Nanobody mutants against a bacterial DUF1311 domain-containing protein

The target was a bacterial DUF1311 domain-containing protein, with the sequence: MLFVLPGQGVGEEKGEKHPIDVWVDKCFDQAPQEYSLTQDLAILKCLAQAYEMWDKELNKVYKKLMQQLNRTEKKLLKDSQRKWLVYRDAEFKFIDTWQDLPGFDAAFLRYTRKIEIIRSRVSQLELYLRKDTEE

The starting nanobody, numbered sequentially rather than by an antibody scheme, was: QVKLEESGGGLVQAGGSLRLSCAASGRTSDIFKMGWFRQTPGKERELVAAIKWRLGSTHYADSVKGRFTISRDNAKSTVYLQMNSLKPEDTAVYYCAALLYGAPAAYWGPGTQVTVSS

Folding the sequences together gives this model.
């Protein structure tokens, strides 16, 4: 059970990336080739799309998990997810106002921070999913 | 996580050259951009040069264009700064930095001193 292992090595040890991360690499590679504002905006558009893809992945995993839970567990997870959304929105407001770097780098890091919040929740919910194999 | 280590700094006469290196170790597959910043006492860090890792495109501060060249060695996860025609005003601590997709913060090296004497 991977839950008992440190979470830091997942994906890196096997050399495989999540499909969304593979898509991001390809999106970055297709940006205009000259170092420019146009290139920077293309990169930020890739990140905005990656954010949306992670958000959809969260909804997918949540729905799949809800299909596996009993009535009491569904109520508890629904409450947990509602409270997590409140946390998410508050943290996103802080991320949008806190600045450690100027310009493109700040925008890049803001997207990366937001994506990581969603990715982390996806990983948490995935730990609760049962395998498709019969018990 | 990524660890950055600079090398190649030192004392050099005006008009001379130095080559800085910054080796990245750890999770280097997600590096998006690397670059060099410099800082003099009492001032904020300023960008010197940057290279977008996969794209290879480069950018230079106006003060160093034509004198400094940034390059990379993907196999060694290393970025270089060739500094030619050095001036006393290039004296600073030079920091390597990296931006990674999937990381919430930039990574910084400890810095290397470059001193250009007249």
């Amino acid at each position: 059970m991977l839950f008992v292992l440190p979470g830091q090595g997942v994906g890196e040890e096997k050399g495989e990336k999540h499909p969304i991360d593979v898509w991001v690499d390809k999106c970055f590679d297709q940006a205009p080739q000259e170092y420019s504002l146009t290139q920077d905006l293309a990169i930020l558009k890739c990140l905005a799309q990656a954010y949306e893809m992670w958000d959809k992945e969260l909804n997918k995993v949540y729905k799949k998990l809800m299909q596996q839970l009993n009535r009491t567990e569904k109520k508890l997870l629904k409450d947990s997810q509602r409270k997590w959304l409140v946390y998410r929105d508050a943290e996103f407001k802080f991320i949008d106002t806190w600045q450690d770097l100027p310009g493109f780098d700040a925008a890049f890091l803001r997207y990366t921070r937001k994506i990581e919040i969603i990715r982390s929740r996806v990983s948490q919910l995935e730990l609760y999913l049962r395998k498709d194999t019969e018990e | 996580q990524v660890k950055l280590e600079e090398s190649g700094g030192g004392l050099v006469q005006a008009g001379g050259s130095l080559r800085l290196s910054c080796a990245a170790s750890g999770r280097t597959s997600d590096i998006f951009k690397m670059g060099w910043f410099r800082q003099t006492p009492g001032k904020e860090r300023e960008l010197v040069a940057a290279i977008k890792w996969r794209l290879g495109s480069t950018h230079y501060a106006d003060s160093v264009k034509g004198r400094f060249t940034i390059s990379r060695d993907n196999a060694k996860s290393t970025v270089y700064l060739q500094m030619n025609s050095l001036k006393p005003e290039d004296t600073a601590v030079y920091y390597c930095a990296a931006l990674l997709y999937g990381a919430p913060a930039a990574y910084w090296g400890p810095g290397t001193q470059v001193t250009v004497s007249s």

All structures were modeled, and the effects on binding are estimates that have not been tested experimentally.

The predicted effect of R27K, in CDR1, on binding was neutral. The arginine had formed a salt bridge with target E12, whereas the lysine kept the charge but found no lasting partner. That bridge apparently contributed little, and the starting design remained the incumbent.

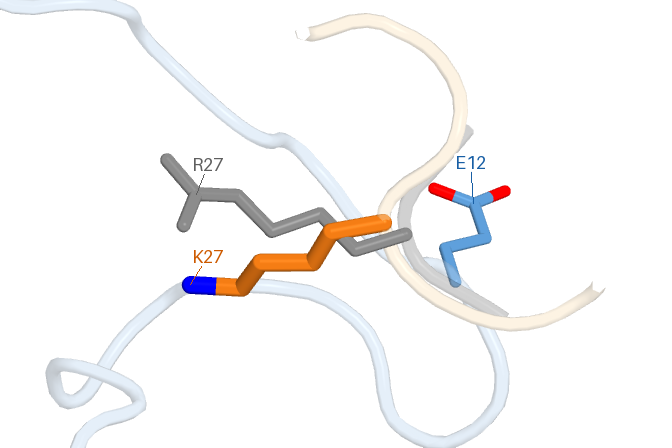
R27K beside target E12, with the old side chain in gray, the new one in orange and the target in blue. These views use one predicted model apiece and draw its polar contacts as dashes; a bond that most other predictions lack is treated as absent in the text.

The mutant combining R54G in CDR2 with L99I in CDR3 was predicted to underperform the incumbent by a wide margin. R54 had paired with target D29, and L99 had rested against target D105, F108 and L109. Glycine removed a charge and isoleucine moved a branch closer to the backbone, but the mutant could not be placed reliably on the target, so neither could be singled out. Both were dropped.

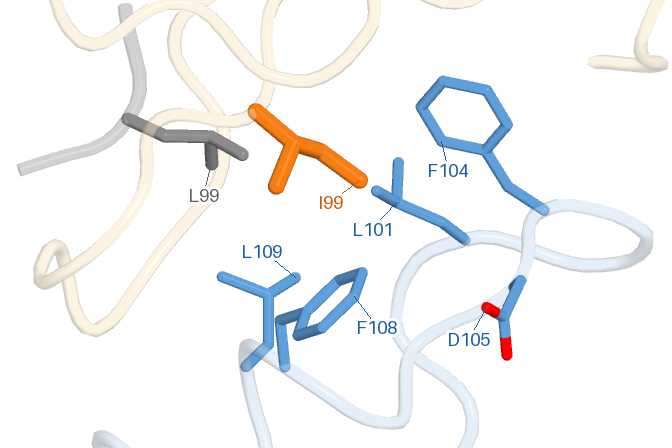
L99I among target L101, F104, D105, F108 and L109.

In terms of binding, A50T in CDR2 presumably left the nanobody on par with the incumbent. The alanine had touched target Y35, while the larger threonine made no consistent contact. Y35 also lost its hydrogen bond with binder K33 and its packing with binder K52. These losses cost little in the model, but the mutation was not kept.

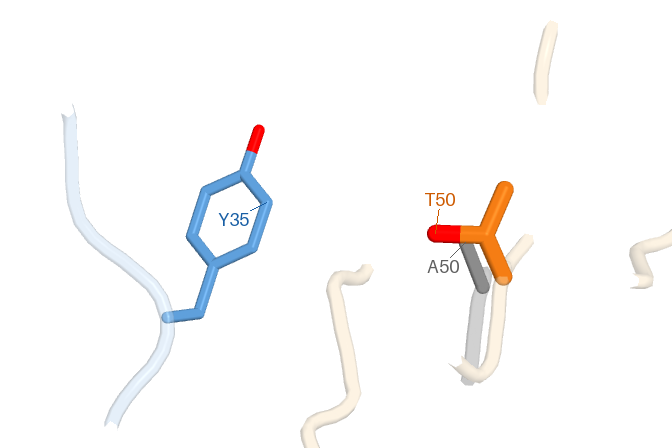
A50T next to target Y35.

Predicted affinity after S57P, also in CDR2, stood below that of the incumbent. The serine had lain against target Y35 and hydrogen-bonded to target Q39. Proline reached target Q33, E34 and Y35, but it has no hydroxyl and restricts the backbone. The missing bond or the stiffer loop probably outweighed the wider contact, and serine stayed.

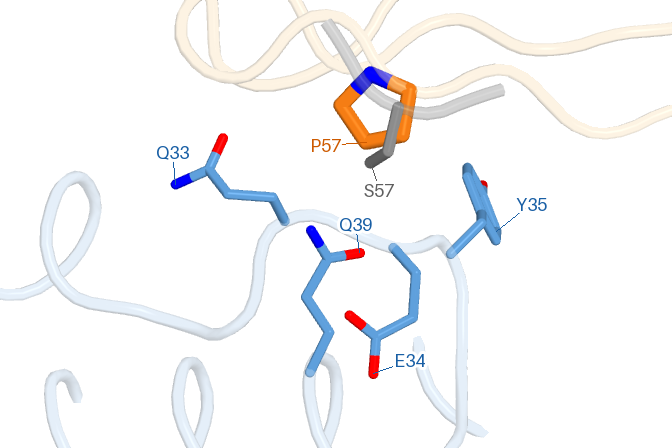
S57P with target Q33, E34, Y35 and Q39.

For L55F in CDR2 together with A103G in CDR3, the computed binding verdict was favorable. The leucine had contacted target D29 and Q39; the phenylalanine lay against target F28, Q33, Q39 and I43, a partly hydrophobic surface suited to a ring. Position 103 only grazed the target either way, near L109 and T112 and, as glycine, R113 too.

Elsewhere, binder K52 reached target I43, and binder R54 gained a salt bridge to target D25 and a hydrogen bond to its backbone. Binder D30 lost its salt bridge to target K17, binder F32 its contact with target F28, and binder Y101 its hydrogen bond to target D21. The gain could not be assigned to either mutation alone, and the pair became the incumbent.

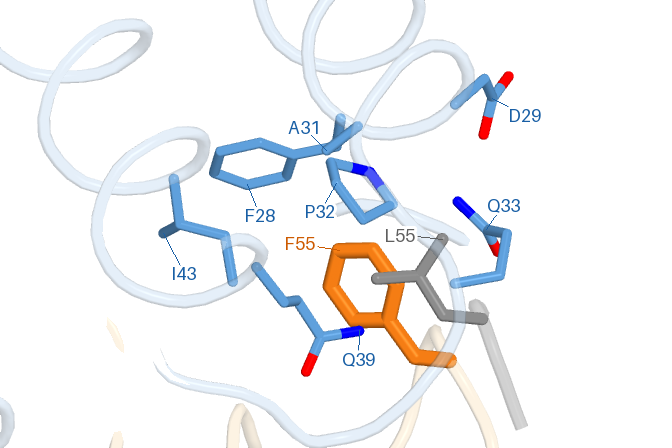
L55F with target F28, D29, A31, P32, Q33, Q39 and I43.

The predicted effect of D30W in CDR1 and L99K in CDR3 was strongly negative. D30 had only brushed target M1, whereas L99 had sat against target D105, F108 and L109. A charged lysine beside the latter two hydrophobic residues was a plausible cause, though the bulky tryptophan could also have interfered. The model settled on no dependable binding position, and neither mutation was kept.

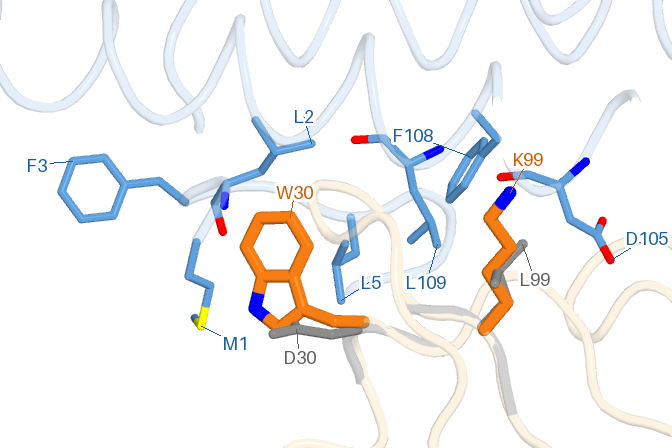
L99K and D30W laid onto the earlier design's pose, with target M1, L2, F3, L5, D105, F108 and L109.

Modeled binding of the F55P and S57N mutant fell far short of the incumbent's. Proline at 55 retained target Q33 and Q39 but gave up the hydrophobic F28 and I43. Asparagine at 57 preserved the contact with target Y35 and the hydrogen bond to Q39, though it no longer touched E34.

Binder K33 lost its hydrogen bond to Y35, and binder A50 and K52 lost packing. Renewed contacts from binder F32, R54 and Y101 did not compensate. Proline seemed the likelier cause, although it was not tested alone, and the pair was discarded.

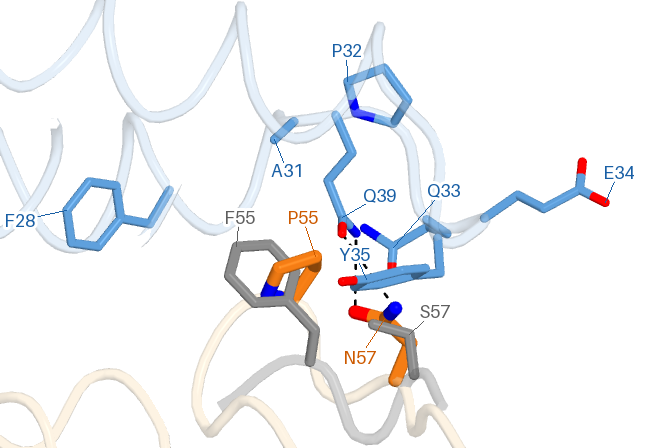
F55P and S57N with target F28, A31, P32, Q33, E34, Y35 and Q39.

With I31V in CDR1, the nanobody was expected to bind about as well as the incumbent. Neither side chain held a contact with the target, so trimming a methyl group presumably changed little. Isoleucine was retained.

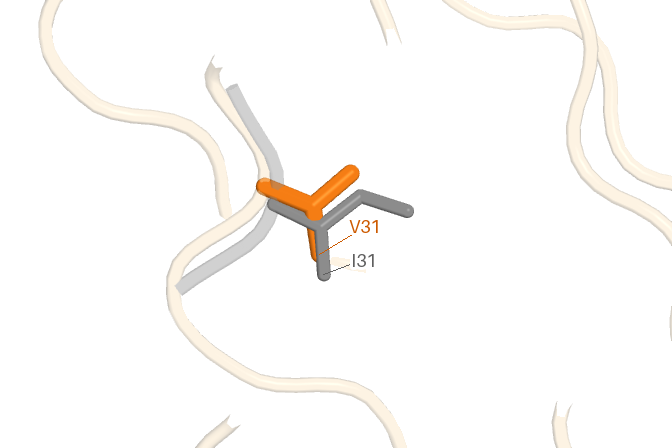
I31V, with no target residue close enough to be drawn.

Computed affinity after Y101W, in CDR3, rose above that of the incumbent. The tyrosine had contacted target L2, F28, F108 and T112. Tryptophan left L2, kept the others, extended to target L47, I115 and E116, and hydrogen-bonded to E116. Binder K52 also picked up target F104. The larger ring probably filled this mostly hydrophobic site between helices more completely, while its NH could serve the acidic side chain. This mutant became the incumbent.

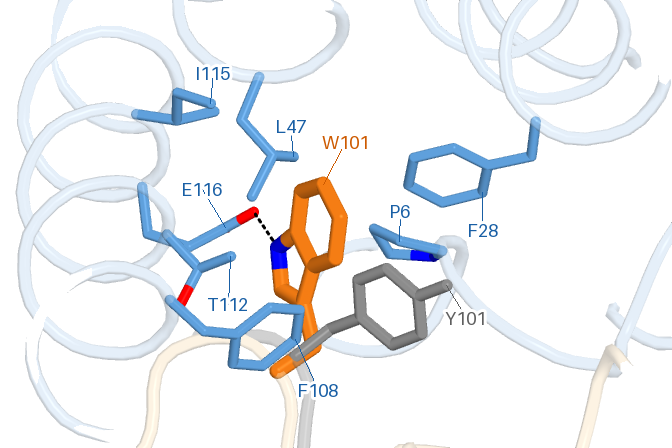
Y101W with target P6, F28, L47, F108, T112, I115 and E116.

For F55D, the predicted verdict was strongly unfavorable. Aspartate touched target Q33 and hydrogen-bonded to Q39, but abandoned F28 and I43. The nanobody shifted: its K52 lost target I43 and F104, and its S57 lost the bond to Q39, while its P104 gained a backbone hydrogen bond to target R113. A small, charged side chain was probably a poor cover for the hydrophobic surface, particularly with acidic target D29 nearby. Phenylalanine stayed.

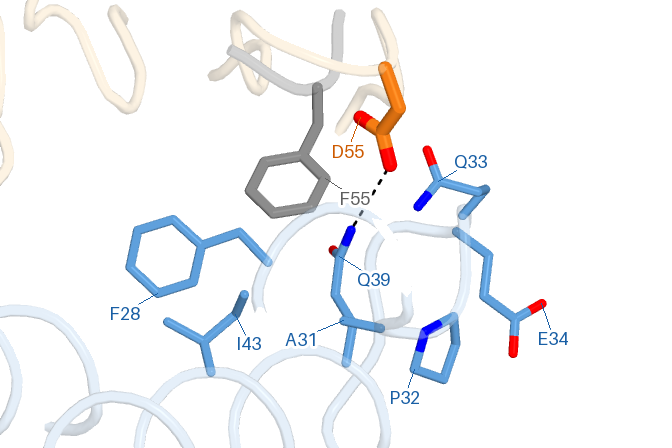
F55D with target F28, A31, P32, Q33, E34, Q39 and I43.

Combining W101Y with G102L had a large negative effect on predicted binding. The restored tyrosine contacted target L47, F108 and T112, but not F28, I115 or E116. G102 had made a backbone hydrogen bond to target T112; leucine lost it and only skimmed target E116 and R119. Binder A105 also came away from target W98. The earlier comparison at 101 suggested that tyrosine explained part of the drop, and a side chain at 102 may have added to it by reshaping the loop. The incumbent was unchanged.

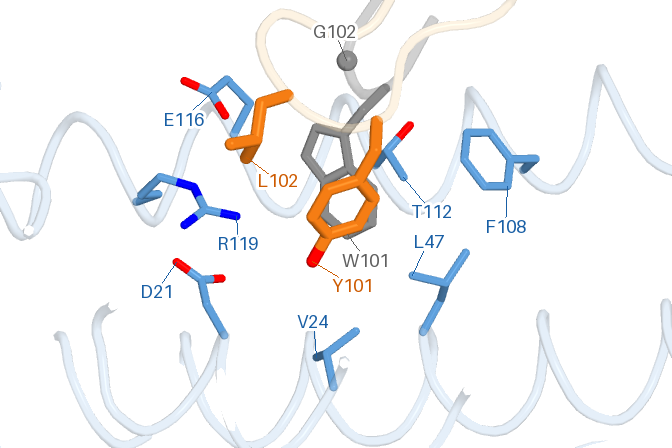
W101Y and G102L with target D21, V24, L47, F108, T112, E116 and R119.

The I31Q mutant's modeled binding paralleled the incumbent's. Glutamine, like isoleucine and valine before it, found no stable partner on the target. The position seemed indifferent to polarity, and the mutation was not carried forward.

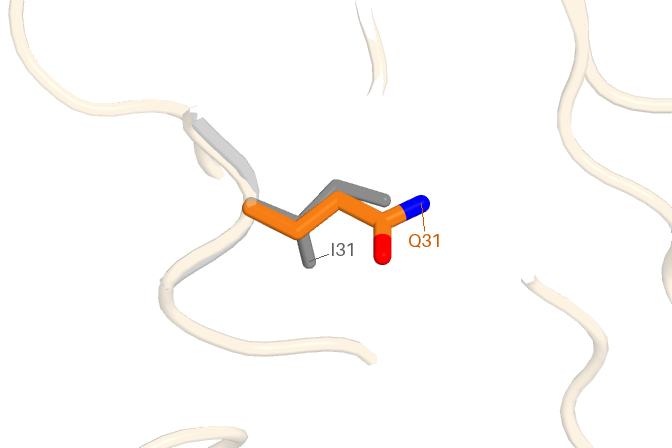
I31Q, shown without target residues because none lies close enough.

In terms of predicted binding, K33V in CDR1 made the nanobody far inferior to the incumbent. The lysine had linked separate parts of the target, hydrogen-bonding to Y35 in a loop and forming a salt bridge with D105 in a helix. A short, nonpolar valine can do neither, and the mutant had no convincing docked arrangement. Since A50T had lost the Y35 bond at little cost, the salt bridge was probably the more important loss. Lysine was kept.

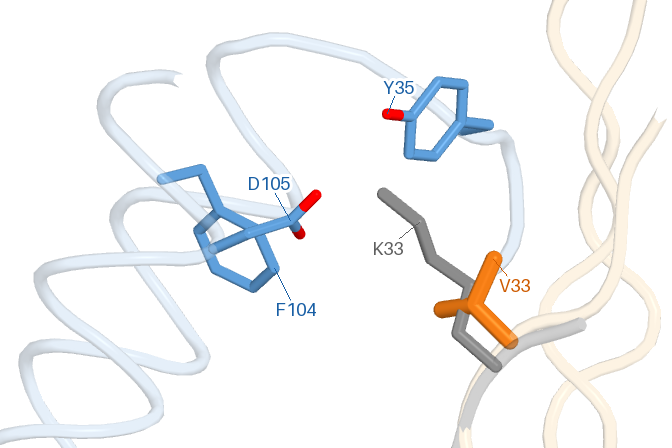
K33V with target Y35, F104 and D105.

Estimated affinity after A106Y, in CDR3, stood above that of the incumbent. The alanine had touched only target L101. Tyrosine kept that contact, reached target D105 and hydrogen-bonded to it, although binder A105 lost contact with target W98. A ring tipped with a hydroxyl plausibly suited a spot where a hydrophobic residue lay close to an acidic one. This mutant became the incumbent.

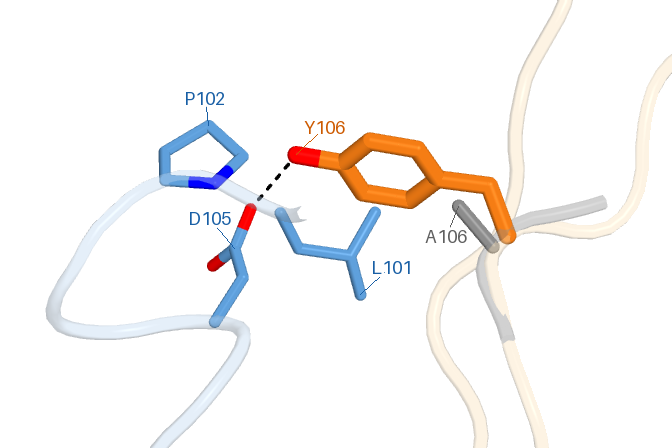
A106Y with target L101, P102 and D105.

For F32L in CDR1 with K52V in CDR2, the modeled verdict was heavily unfavorable. F32 had nestled against target I43, F104 and F108, none of which leucine held. K52 had run along target Y35, Q39 and I43, with a hydrogen bond to Q39 and a salt bridge to D40; valine retained only Y35. Binder K33 and A50 also lost packing with Y35, and binder L99 with target F108. Either the lost ring or the lost charge could have accounted for the drop, and both mutations were rejected.

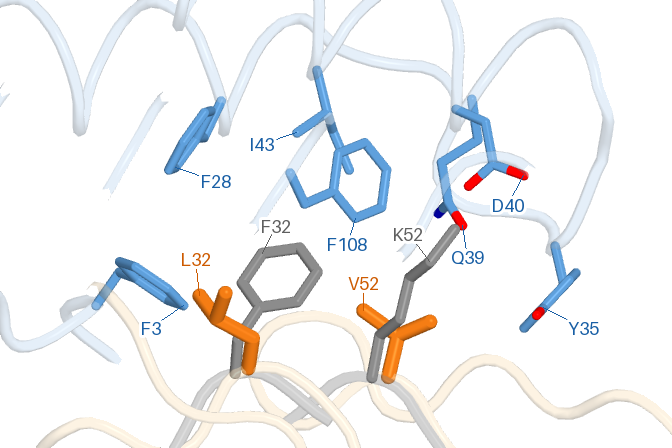
K52V and F32L with target F3, F28, Y35, Q39, D40, I43 and F108.

The predicted effect of the reversion F55L was neutral. Leucine still covered target F28 and Q39, though not Q33 or I43. Binder R54 lost its contact with F28 and its bond to the backbone of target D25, and binder S57 lost target E34. The ring therefore seemed dispensable in this background, hinting that A103G may have contributed to the earlier gain. Phenylalanine remained in the incumbent.

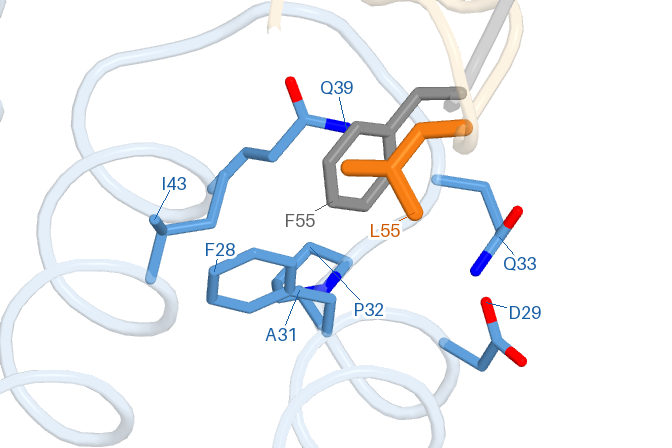
F55L with target F28, D29, A31, P32, Q33, Q39 and I43.

The mutant carrying F55M and G103W was predicted to underperform the incumbent severely. Methionine held only target I43, losing F28, Q33 and Q39. Tryptophan, for all its size, merely grazed target L109, whereas glycine had brushed both L109 and R113. Binder R54 lost the same contacts as with F55L, where that had been tolerated. Poorer coverage at 55 or bulk in the CDR3 loop could have been responsible, and neither mutation was adopted.

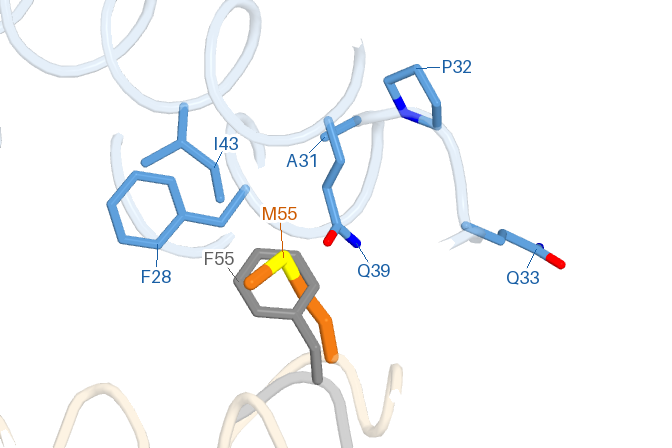
F55M with target F28, A31, P32, Q33, Q39 and I43.

With L99I and G102I, the nanobody was expected to be much inferior to the incumbent in binding. Isoleucine at 99 kept the leucine's partners, target D105, F108 and L109. Isoleucine at 102 exchanged the backbone hydrogen bond to target T112 for contacts with target D21 and R119. Binder W101 gained D21 and binder P104 gained target T112 and R113, but binder K33 and A50 lost packing with target Y35, and binder K52 with target I43.

As with G102L, a side chain at 102 may have displaced the loop. However, L99I had also appeared in an earlier poor mutant and could not be cleared. Both were dropped.

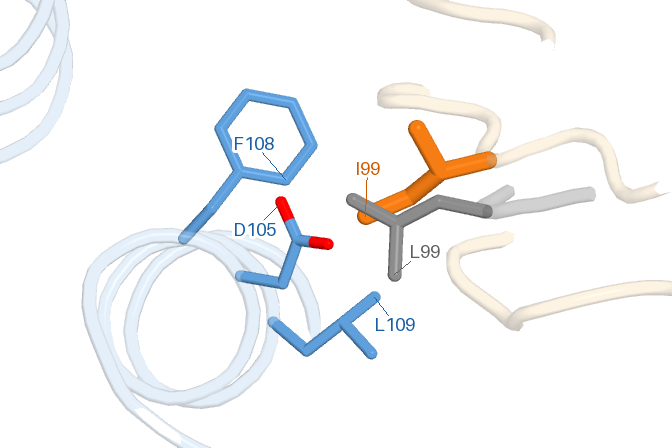
L99I with target D105, F108 and L109.

The best design overall carried L55F, Y101W, A103G and A106Y. It was predicted to bind far better than the starting nanobody, with a confidently modeled interface. Its sequence was: QVKLEESGGGLVQAGGSLRLSCAASGRTSDIFKMGWFRQTPGKERELVAAIKWRFGSTHYADSVKGRFTISRDNAKSTVYLQMNSLKPEDTAVYYCAALLWGGPAYYWGPGTQVTVSS

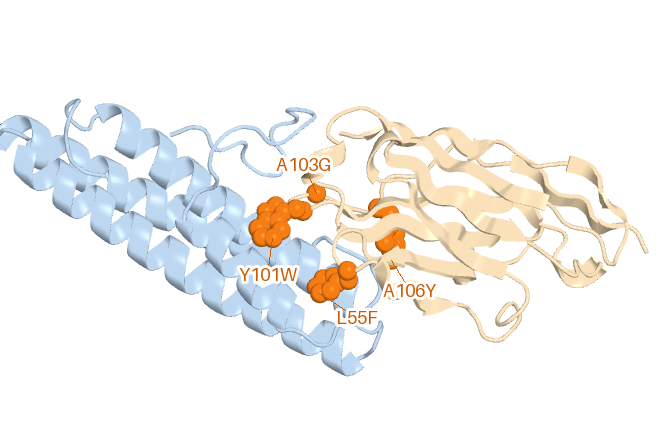
The whole final complex, with the target in pale blue, the nanobody in pale orange and the side chains that differ from the start as orange spheres.

The predictions favored hydrophobic coverage of the target's helices, supported by well-placed polar groups. The clearest gains came from binder W101, which filled the site around target F28, L47, F108 and I115 and bonded to E116, and binder Y106, which spanned target L101 and D105. Binder position 55 favored phenylalanine or leucine over target F28, and binder K33 appeared necessary as a positive partner for target D105. Binder 57 did better as serine, bonded to target Q39, than as proline.

Paired mutations gave less certain support for keeping the binder's aromatic F32 and aliphatic L99 against target F108, its basic K52 and R54 opposite target D40, D25 and D29, and its glycines at 102 and 103. Binder positions 27, 31 and 50 tolerated the substitutions tried without benefit. The models argued against aspartate at 55, proline at 55 or 57, valine in place of the interface lysines and, tentatively, bulky side chains at 102 and 103.